# Design review: an antibody Fv against a DUF2442 domain-containing protein

The target was a DUF2442 domain-containing protein from Pseudomonadota.

Target sequence: MDWDVVKVKPLDGYRLHLKLADGKEGIVDLTPLLSKKGFQELQDRDYFCRVFPFLGALTWPNGQDISPEWVLEHLTPNTEEVPV

Starting Fv, numbered sequentially along each chain: VH: QVQLVQSGAEVKKPGASVKVSCKASGYTFTSSGINWMRQAPGQGLEWMGWIRTFRGGTTYADKFQGRVTFTLDTSISTAYMELSRLRSDDTAVYYCARLRRGGPSPGFRLDIWGQGTLVTVSS VL: DVVMTQSPLSLPVTLGQPASISCRSSQSLSPNPGLNALHWYLQKPGQSPQLLIYLASRRFSGVPDRFSGSGSGTDFTLKISRVEAEDVGVYYCMQAITYPLTFGQGTKLEIK

Predicted complex (target, then binder):
Amino acid sequence: MDWDVVKVKPLDGYRLHLKLADGKEGIVDLTPLLSKKGFQELQDRDYFCRVFPFLGALTWPNGQDISPEWVLEHLTPNTEEVPV
Amino acid sequence: QVQLVQSGAEVKKPGASVKVSCKASGYTFTSSGINWMRQAPGQGLEWMGWIRTFRGGTTYADKFQGRVTFTLDTSISTAYMELSRLRSDDTAVYYCARLRRGGPSPGFRLDIWGQGTLVTVSS
Amino acid sequence: DVVMTQSPLSLPVTLGQPASISCRSSQSLSPNPGLNALHWYLQKPGQSPQLLIYLASRRFSGVPDRFSGSGSGTDFTLKISRVEAEDVGVYYCMQAITYPLTFGQGTKLEIK
């Protein structure tokens, strides 16, 4: 699907830079999810960074996942400025 | 109680279409996806595709592309599968199943299945 | 498509004895080390399939601990430590690494 996640890069905090199948890019902040059942392990920064896309979803090695539909609802468009 | 209840058995002639319903209860319908499988008599399971109940996005198995359509009526928590240009080898029990994906629930797993709908295609 | 091959296809077992079912895939089911997109279902006579094991080794809620799953990559095993009468049915493995999702042929477990 066009909204499937195809690339992910961890940023500072609990933010991820994402690229979608349609070429759109942006940032999601996962901080609100970290207290939810099944996601507390993501609070470990080293583990959080092991995220990868799998069948369009954000996925972690122990099987946590976040749907592309959730991503669409929470994606902030990425407006990176070029450094001087 | 979480369940999926499917429409009743159907008998069709070759070339016709069939539309099977799958009504969900006991959970938030838009929080998951609905998958469709079939099982010919005495045979194994075959995945036909799925529909995302959040925004209705579909993925069809290539074998069924162009013959199958998945739709939703979220007002009554119901998914539909319509199979057209039926052939005798489409005779099977058709199942819907809930996909647990999104949020804190790991994996692409089918945790709740409907009771099945027998579709018989004969001349 | 990923081909899933189960062995044996017919499994007669004496009550109280162990049972083992093999599932092999035509390609790796591991999208990342330690994760395997392989699930096991049981279809009891006259019933819909029910989830037993997900992600190769994780028991679904309510599944007795006599069921266990193991394996990685392309080779997977479902074990029942002591078969009970309620375990009769057809066992299927299913891969979820890529579309289309595909099932093994099924293993029919019977009490002899």
């Amino acid at each position: 699907m066009d909204w499937d996640v195809v690339k992910v890069k961890p940023l500072d905090g609990y933010r991820l830079h994402l690229k979608l199948a349609d070429g759109k890019e942006g940032i999601v902040d996962l901080t609100p999810l970290l207290s939810k059942k099944g996601f507390q392990e993501l609070q470990d920064r080293d583990y959080f960074c092991r995220v990868f896309p799998f069948l369009g979803a954000l996925t972690w090695p122990n099987g946590q996942d976040i749907s592309p539909e959730w991503v669409l609802e929470h994606l902030t468009p990425n407006t990176e400025e070029v450094p001087v | 109680q979480v369940q999926l209840v499917q429409s009743g058995a159907e008998v069709k002639k070759p070339g016709a279409s069939v539309k099977v319903s799958c009504k969900a209860s006991g959970y938030t319908f838009t929080s998951s996806g609905i998958n469709w499988m079939r099982q010919a008599p005495g045979q194994g399971l075959e995945w036909m595709g799925w529909i995302r109940t959040f925004r209705g996005g579909t993925t069809y198995a290539d074998k069924f592309q162009g013959r199958v359509t998945f739709t939703l009526d979220t007002s009554i928590s119901t998914a539909y599968m319509e199979l057209s240009r039926l052939r005798s080898d489409d005779t099977a029990v058709y199942y819907c199943a809930r996909l647990r994906r999104g949020g804190p629930s790991p994996g692409f797993r089918l945790d709740i299945w409907g009771q099945g709908t027998l579709v018989t295609v004969s001349s | 498509d990923v081909v899933m091959t189960q062995s044996p296809l017919s499994l007669p077992v004496t009550l109280g004895q162990p049972a083992s079912i093999s599932c092999r895939s035509s390609q790796s089911l591991s999208p990342n080390p330690g994760l395997n997109a392989l699930h096991w279902y049981l279809q009891k006579p006259g019933q819909s399939p029910q989830l037993l094991i997900y992600l190769a080794s994780r028991r679904f809620s309510g599944v007795p601990d006599r069921f266990s799953g193991s394996g990685s990559g392309t080779d997977f095993t479902l074990k029942i430590s002591r078969v009970e009468a309620e375990d009769v049915g057809v066992y299927y493995c299913m891969q979820a690494i890529t579309y289309p999702l595909t099932f093994g042929q099924g293993t029919k477990l019977e009490i002899k």

All structures and outcomes described here came from computation, and none was measured experimentally.

## CDR-H3 and CDR-L1

The first design combined heavy-chain G102L with light-chain P31Y, which made it a poorer predicted binder than the starting Fv. Gly102 in CDR-H3 had only grazed target Asp65, Ile66 and Ser67, while Pro31 in CDR-L1 had rested against target Phe52 and Phe54. The variant could not be placed reliably on the target. Either larger side chain may have lacked room, but their effects could not be separated.

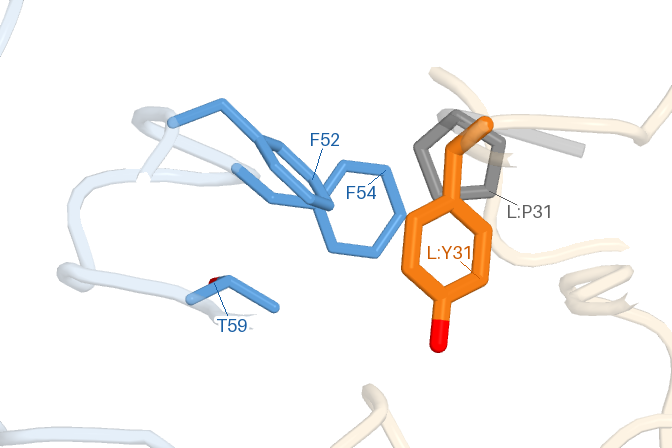
Light-chain P31Y near target Phe52, Phe54 and Thr59, with the old side chain in gray, the new one in orange and target residues in blue. Here and below, any dashes link polar atoms that lie close in one sampled model; the description keeps to bonds found in a majority of the models.

The design with heavy-chain G103Y was expected to bind more avidly than the starting Fv. Glycine had made only glancing contact, whereas tyrosine lay against target Leu33, Lys36 and Phe39 and formed a backbone-to-backbone hydrogen bond with Asp65. Nearby, heavy-chain Pro106 gained target Phe39 and the Gly107 backbone bonded to target Asp65. The ring probably covered a hydrophobic patch that glycine had left open. This design became the running best.

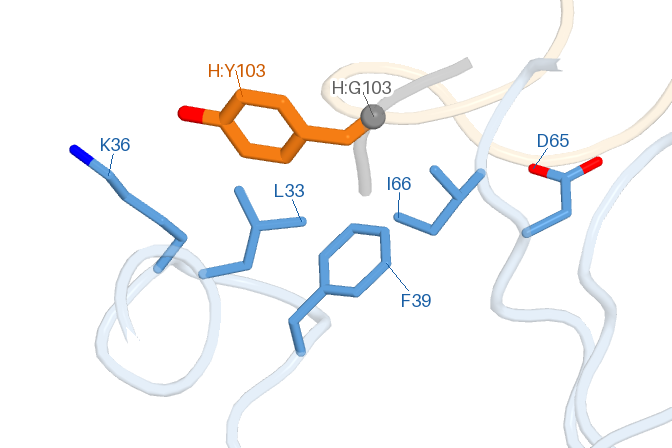
Heavy-chain G103Y with target Leu33, Lys36, Phe39, Asp65 and Ile66.

With heavy-chain F108I introduced, predicted affinity fell. The CDR-H3 phenylalanine had leaned on target Leu55, but isoleucine only skimmed Phe54, Leu55 and Asp65. A shorter, branched side chain apparently could not match the reach of the ring.

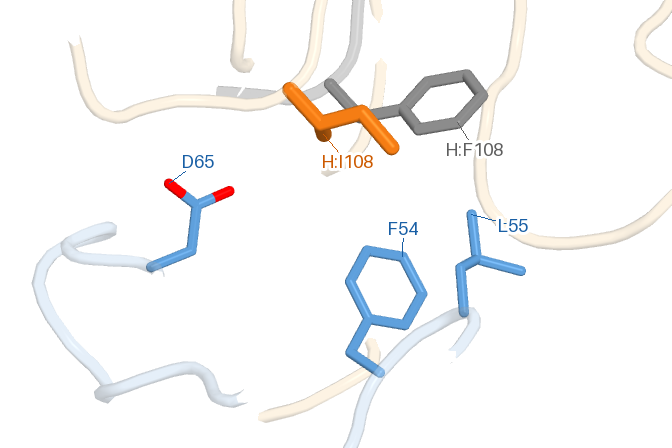
Heavy-chain F108I with target Phe54, Leu55 and Asp65.

Relative to the running best, heavy-chain G107R made the Fv a far poorer predicted binder. The glycine backbone had hydrogen-bonded to target Asp65, and the arginine variant yielded no trustworthy binding pose. Although a nearby aspartate can favor a positive charge, this part of CDR-H3 probably needed the small size or backbone freedom of glycine.

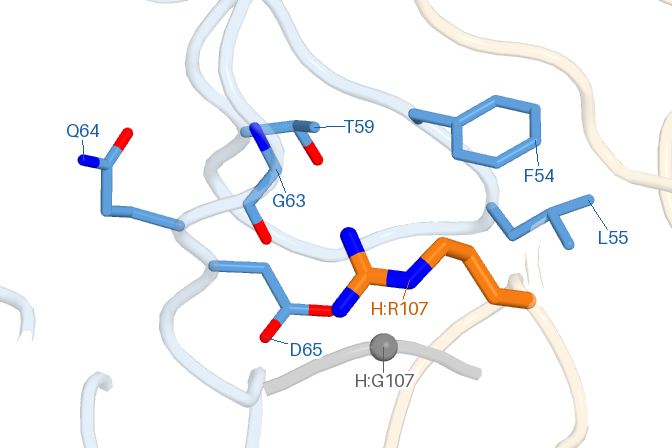
Heavy-chain G107R, laid onto the earlier design's pose, near target Phe54, Gly63, Gln64 and Asp65.

The design with light-chain L35I was expected to bind much less avidly than the running best. In CDR-L1, isoleucine pressed against target Phe52 and Pro61, which leucine had merely brushed. However, heavy-chain Arg101 lost target Ala57 and Pro68, and heavy-chain Pro106 lost target Phe39. Branching closer to the backbone may have shifted how the Fv sat, improving local contact at the expense of CDR-H3.

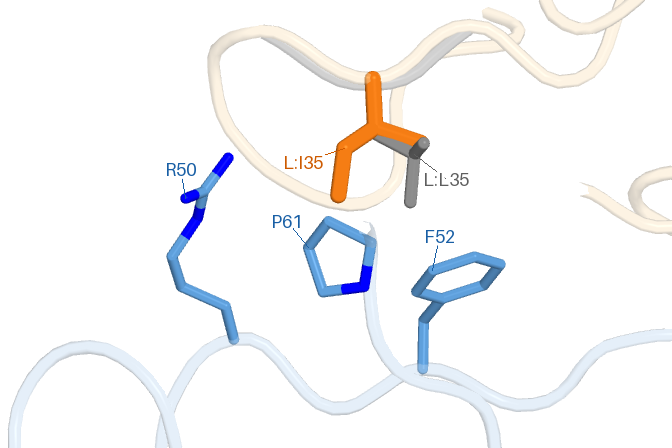
Light-chain L35I, with the old binder laid onto the new pose, near target Arg50, Phe52 and Pro61.

## The second and third CDRs of both chains

With heavy-chain F54V and light-chain R58K introduced together, predicted affinity rose. In CDR-H2, valine kept the contact with target Glu69 but gave up Leu72 and Glu73. In CDR-L2, lysine scarcely reached target Asn62, whose backbone had hydrogen-bonded to arginine. Light-chain Leu35 settled against target Phe52, but contacts were mostly lost and did not explain the improvement. Neither change could be credited alone, and both entered the running best.

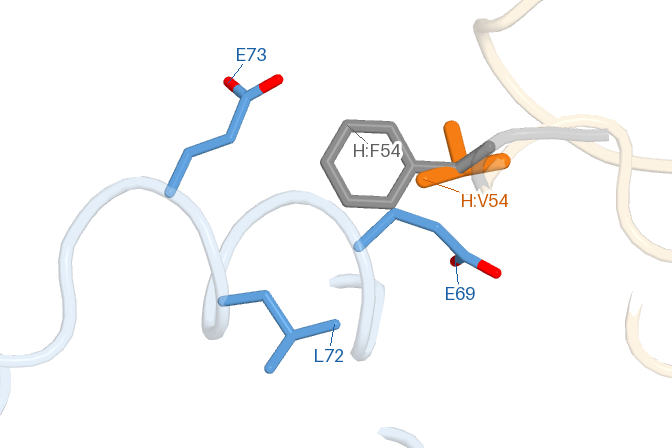
Heavy-chain F54V with target Glu69, Leu72 and Glu73.

Heavy-chain F108K produced a far poorer predicted binder than the running best. Lysine retained target Leu55, added Phe54 and formed a salt bridge with Asp65. Meanwhile, heavy-chain Gly107 lost its backbone bond to that aspartate, and heavy-chain Arg101 and Pro106 lost target Ala57 and Phe39, respectively. The new charge may have competed with the loop backbone for Asp65, while also being costly to bury among hydrophobic residues.

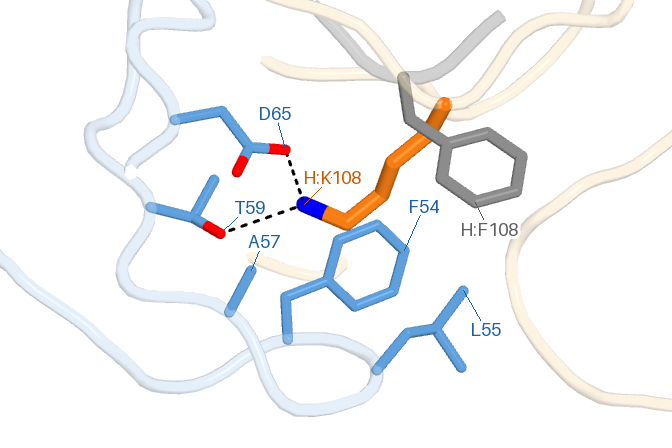
Heavy-chain F108K with target Phe54, Leu55, Ala57, Thr59 and Asp65.

The design with light-chain L101S was expected to bind more avidly than the running best. Neither residue at this CDR-L3 position touched the target consistently, so the effect was probably indirect, through the seating of CDR-H3. There, Pro106 gained target Gly38, Gly107 formed a backbone-to-backbone bond with target Gly63, and Phe108 moved from target Leu55 to Phe54, while Arg101 released target Leu55 and Ala57. The change was carried forward.

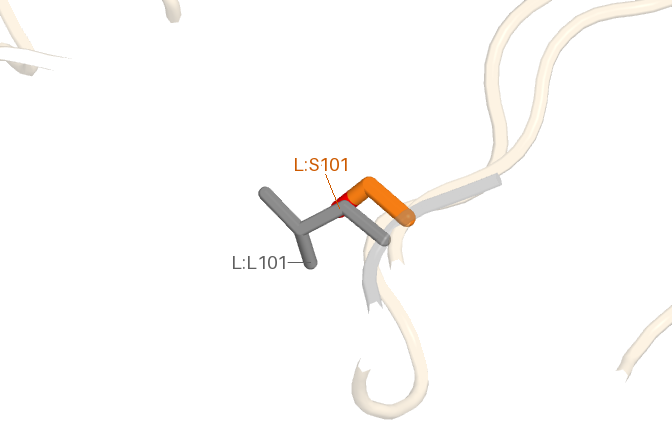
Light-chain L101S, with no target residue close enough to be drawn.

With heavy-chain R55K and Y103F introduced, predicted affinity held roughly steady. Lysine in CDR-H2 met target Trp3 as arginine had, and phenylalanine preserved the contacts with target Leu33, Lys36 and Phe39. This suggested that the tyrosine hydroxyl was dispensable, although offsetting effects remained possible. Neither change was kept.

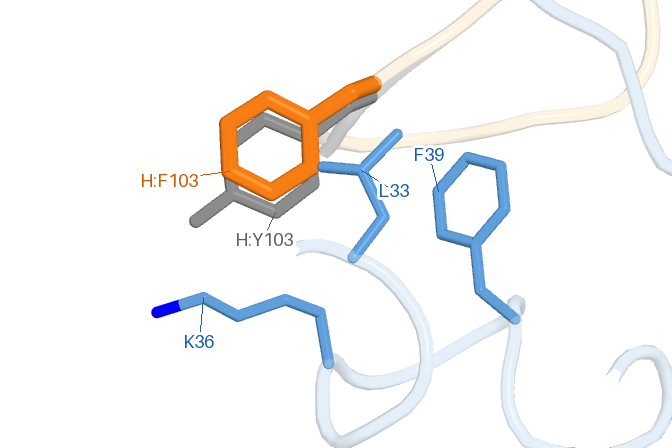
Heavy-chain Y103F with target Leu33, Lys36 and Phe39.

Relative to the running best, the heavy-chain reversion V54F gave an essentially equivalent predicted binder. Both side chains touched target Glu69, and the ring added no partner. This hinted that the earlier paired gain owed more to light-chain R58K, though the background had since changed. Valine stayed.

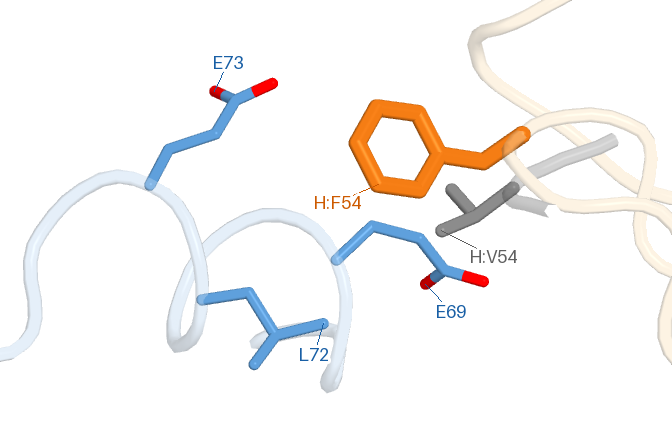
Heavy-chain V54F with target Glu69, Leu72 and Glu73.

## Contacts around the target's aromatic residues

The design with heavy-chain Y103I was expected to bind less avidly than the running best. Isoleucine held target Leu33 and Phe39 and reached Trp70, but lost Lys36, and heavy-chain Arg101 lost target Pro68. Hydrophobicity alone seemed insufficient, perhaps because a flat ring better spanned the patch out to the aliphatic stem of Lys36.

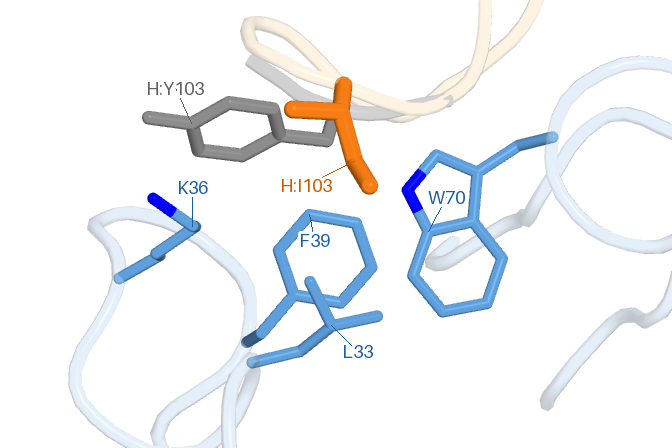
Heavy-chain Y103I with target Leu33, Lys36, Phe39 and Trp70.

With light-chain P31L introduced, modelled affinity fell sharply. Leucine touched target Phe52 and Phe54 just as proline had, but light-chain Leu35 and Ala37 lost their respective contacts with those rings. Gains by heavy-chain Arg101 and light-chain Asn32 did not compensate. The rigidity of proline probably shaped CDR-L1 so that several residues met this aromatic surface together.

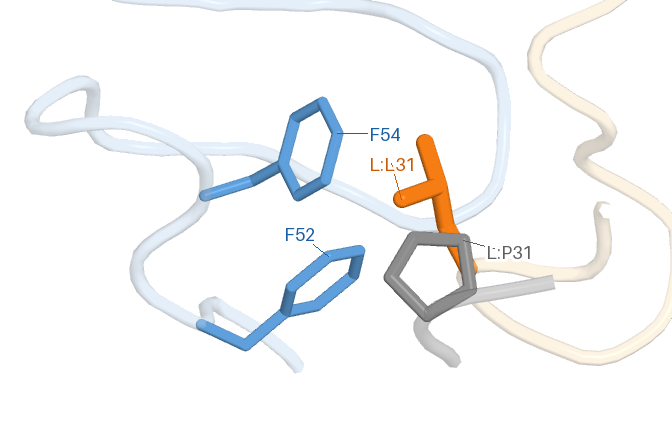
Light-chain P31L with target Phe52 and Phe54.

Heavy-chain R52I made the Fv a poorer predicted binder than the running best. Arginine in CDR-H2 had lain against target Met1, and isoleucine touched Met1, Trp3 and Glu69, so the contacts offered no clear explanation. One possibility was that a positive charge suited the nearby acidic residues, since Arg52 had formed a salt bridge with target Asp4 in an earlier design.

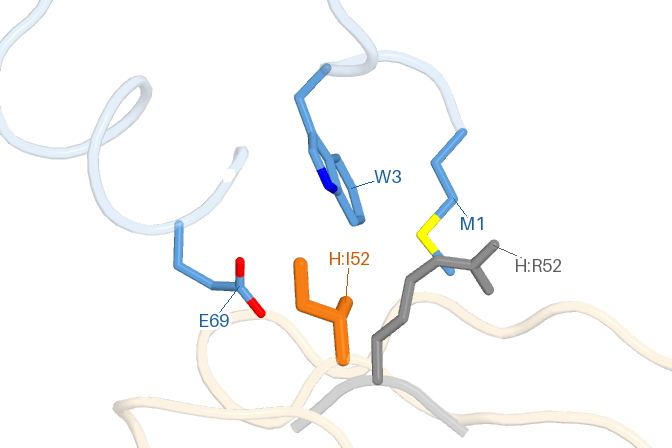
Heavy-chain R52I with target Met1, Trp3 and Glu69.

The design with light-chain A37V was expected to bind less avidly than the running best. Both residues at this CDR-L1 position contacted target Phe54, but with valine the backbone of heavy-chain Phe108 lost its hydrogen bond to target Asp65. Even modest extra bulk may have crowded the place where the two loops met the target.

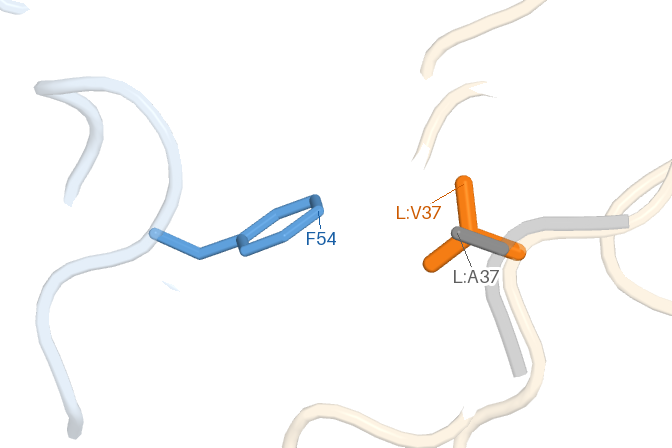
Light-chain A37V with target Phe54.

## CDR-H3 around target Asp65 and Phe39

With heavy-chain F108A introduced, computed affinity fell. Alanine preserved the backbone hydrogen bond to target Asp65 but lost the contact with target Phe54. Together with the isoleucine and lysine designs, this suggested that the aromatic ring contributed something of its own beyond the backbone interaction.

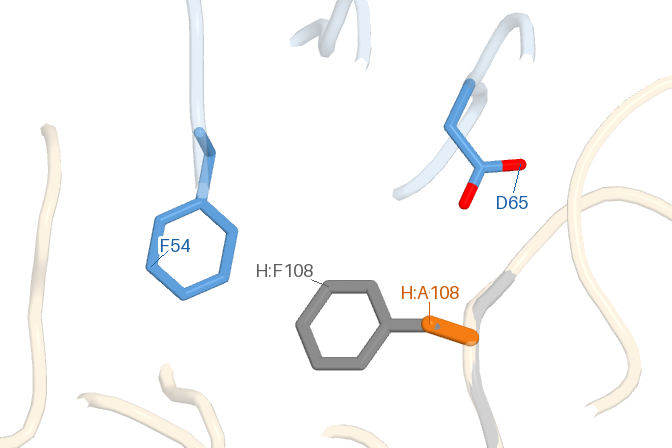
Heavy-chain F108A with target Phe54 and Asp65.

Relative to the running best, heavy-chain G107L gave a far poorer predicted binder. Leucine lay against target Phe54 and Asp65, but the backbone bonds that glycine had made to Gly63 and Asp65 disappeared. Heavy-chain Pro106 also lost target Gly38 and Phe39, and Arg101 lost target Pro68. As with arginine, adding a side chain probably kept the loop from settling closely.

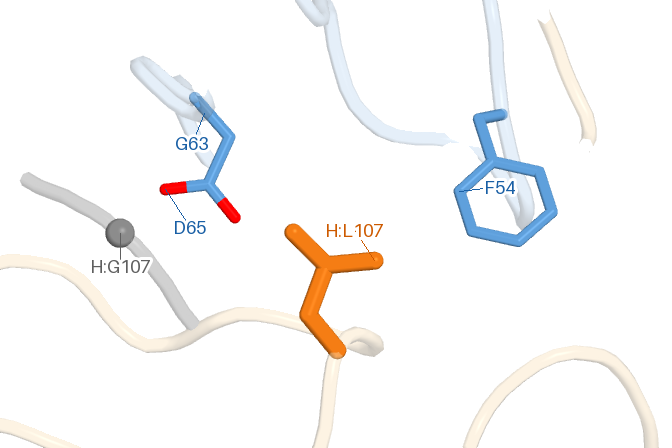
Heavy-chain G107L, with the old binder laid onto the new pose, near target Phe54, Gly63 and Asp65.

The design with the heavy-chain reversion Y103G was expected to bind much less avidly than the running best. Firm contact with target Leu33, Lys36 and Phe39 gave way to faint touches around Phe39 and Trp70. Heavy-chain Pro104 took up target Phe39, but Pro106 and Arg101 lost the same contacts as in the preceding design. The ring appeared both to cover its own patch and to position the rest of the loop.

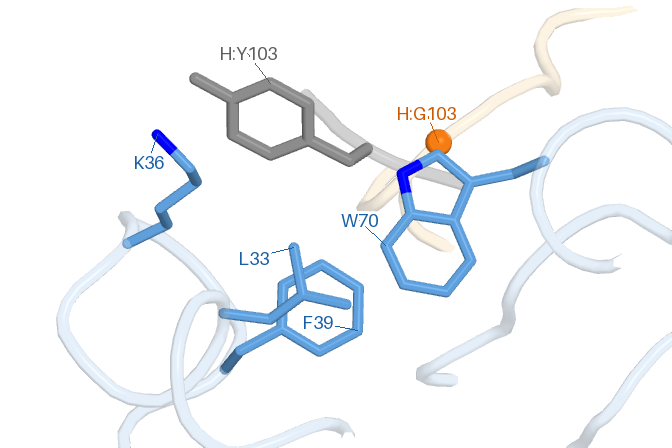
Heavy-chain Y103G with target Leu33, Lys36, Phe39 and Trp70.

## The whole interface

The best design overall carried heavy-chain F54V and G103Y with light-chain R58K and L101S. It was predicted to bind far better than the starting Fv, and its interface was modelled with confidence.

Final sequence: VH: QVQLVQSGAEVKKPGASVKVSCKASGYTFTSSGINWMRQAPGQGLEWMGWIRTVRGGTTYADKFQGRVTFTLDTSISTAYMELSRLRSDDTAVYYCARLRRGYPSPGFRLDIWGQGTLVTVSS VL: DVVMTQSPLSLPVTLGQPASISCRSSQSLSPNPGLNALHWYLQKPGQSPQLLIYLASKRFSGVPDRFSGSGSGTDFTLKISRVEAEDVGVYYCMQAITYPSTFGQGTKLEIK

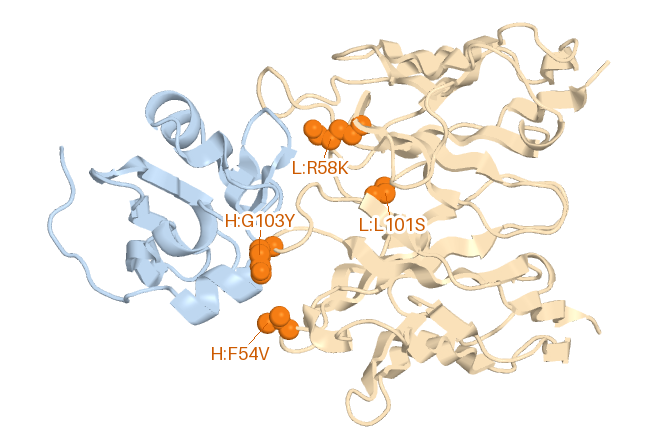
The final complex, with the target in pale blue, the binder in pale orange and side chains that differ from the start as orange spheres.

The predictions favored a CDR-H3 that paired aromatic side chains with a closely seated backbone. Heavy-chain position 103 needed a ring, tyrosine or apparently phenylalanine, against target Leu33, Lys36 and Phe39. Phenylalanine did best at heavy-chain 108, beside target Phe54, and glycine at 107. The backbones of heavy-chain Gly102, Gly107 and Phe108 engaged target Asp65, with Gly107 also bonding to target Gly63.

On the light chain, the predictions favored rigid Pro31, leucine at 35 and small Ala37 over the surface formed by target Phe52, Phe54 and Pro61. Serine was preferred to leucine at light-chain 101, while the support for light-chain Lys58 came only from a paired change. In CDR-H2, arginine was preferred to isoleucine at 52, whereas 54 and probably 55 tolerated the substitutions tried.

The changes to avoid, by these predictions, were bulk at heavy-chain 107, loss of either CDR-H3 ring, lysine at heavy-chain 108 and reshaping of CDR-L1. A new local contact was repeatedly a poor trade when the surrounding loops lost theirs.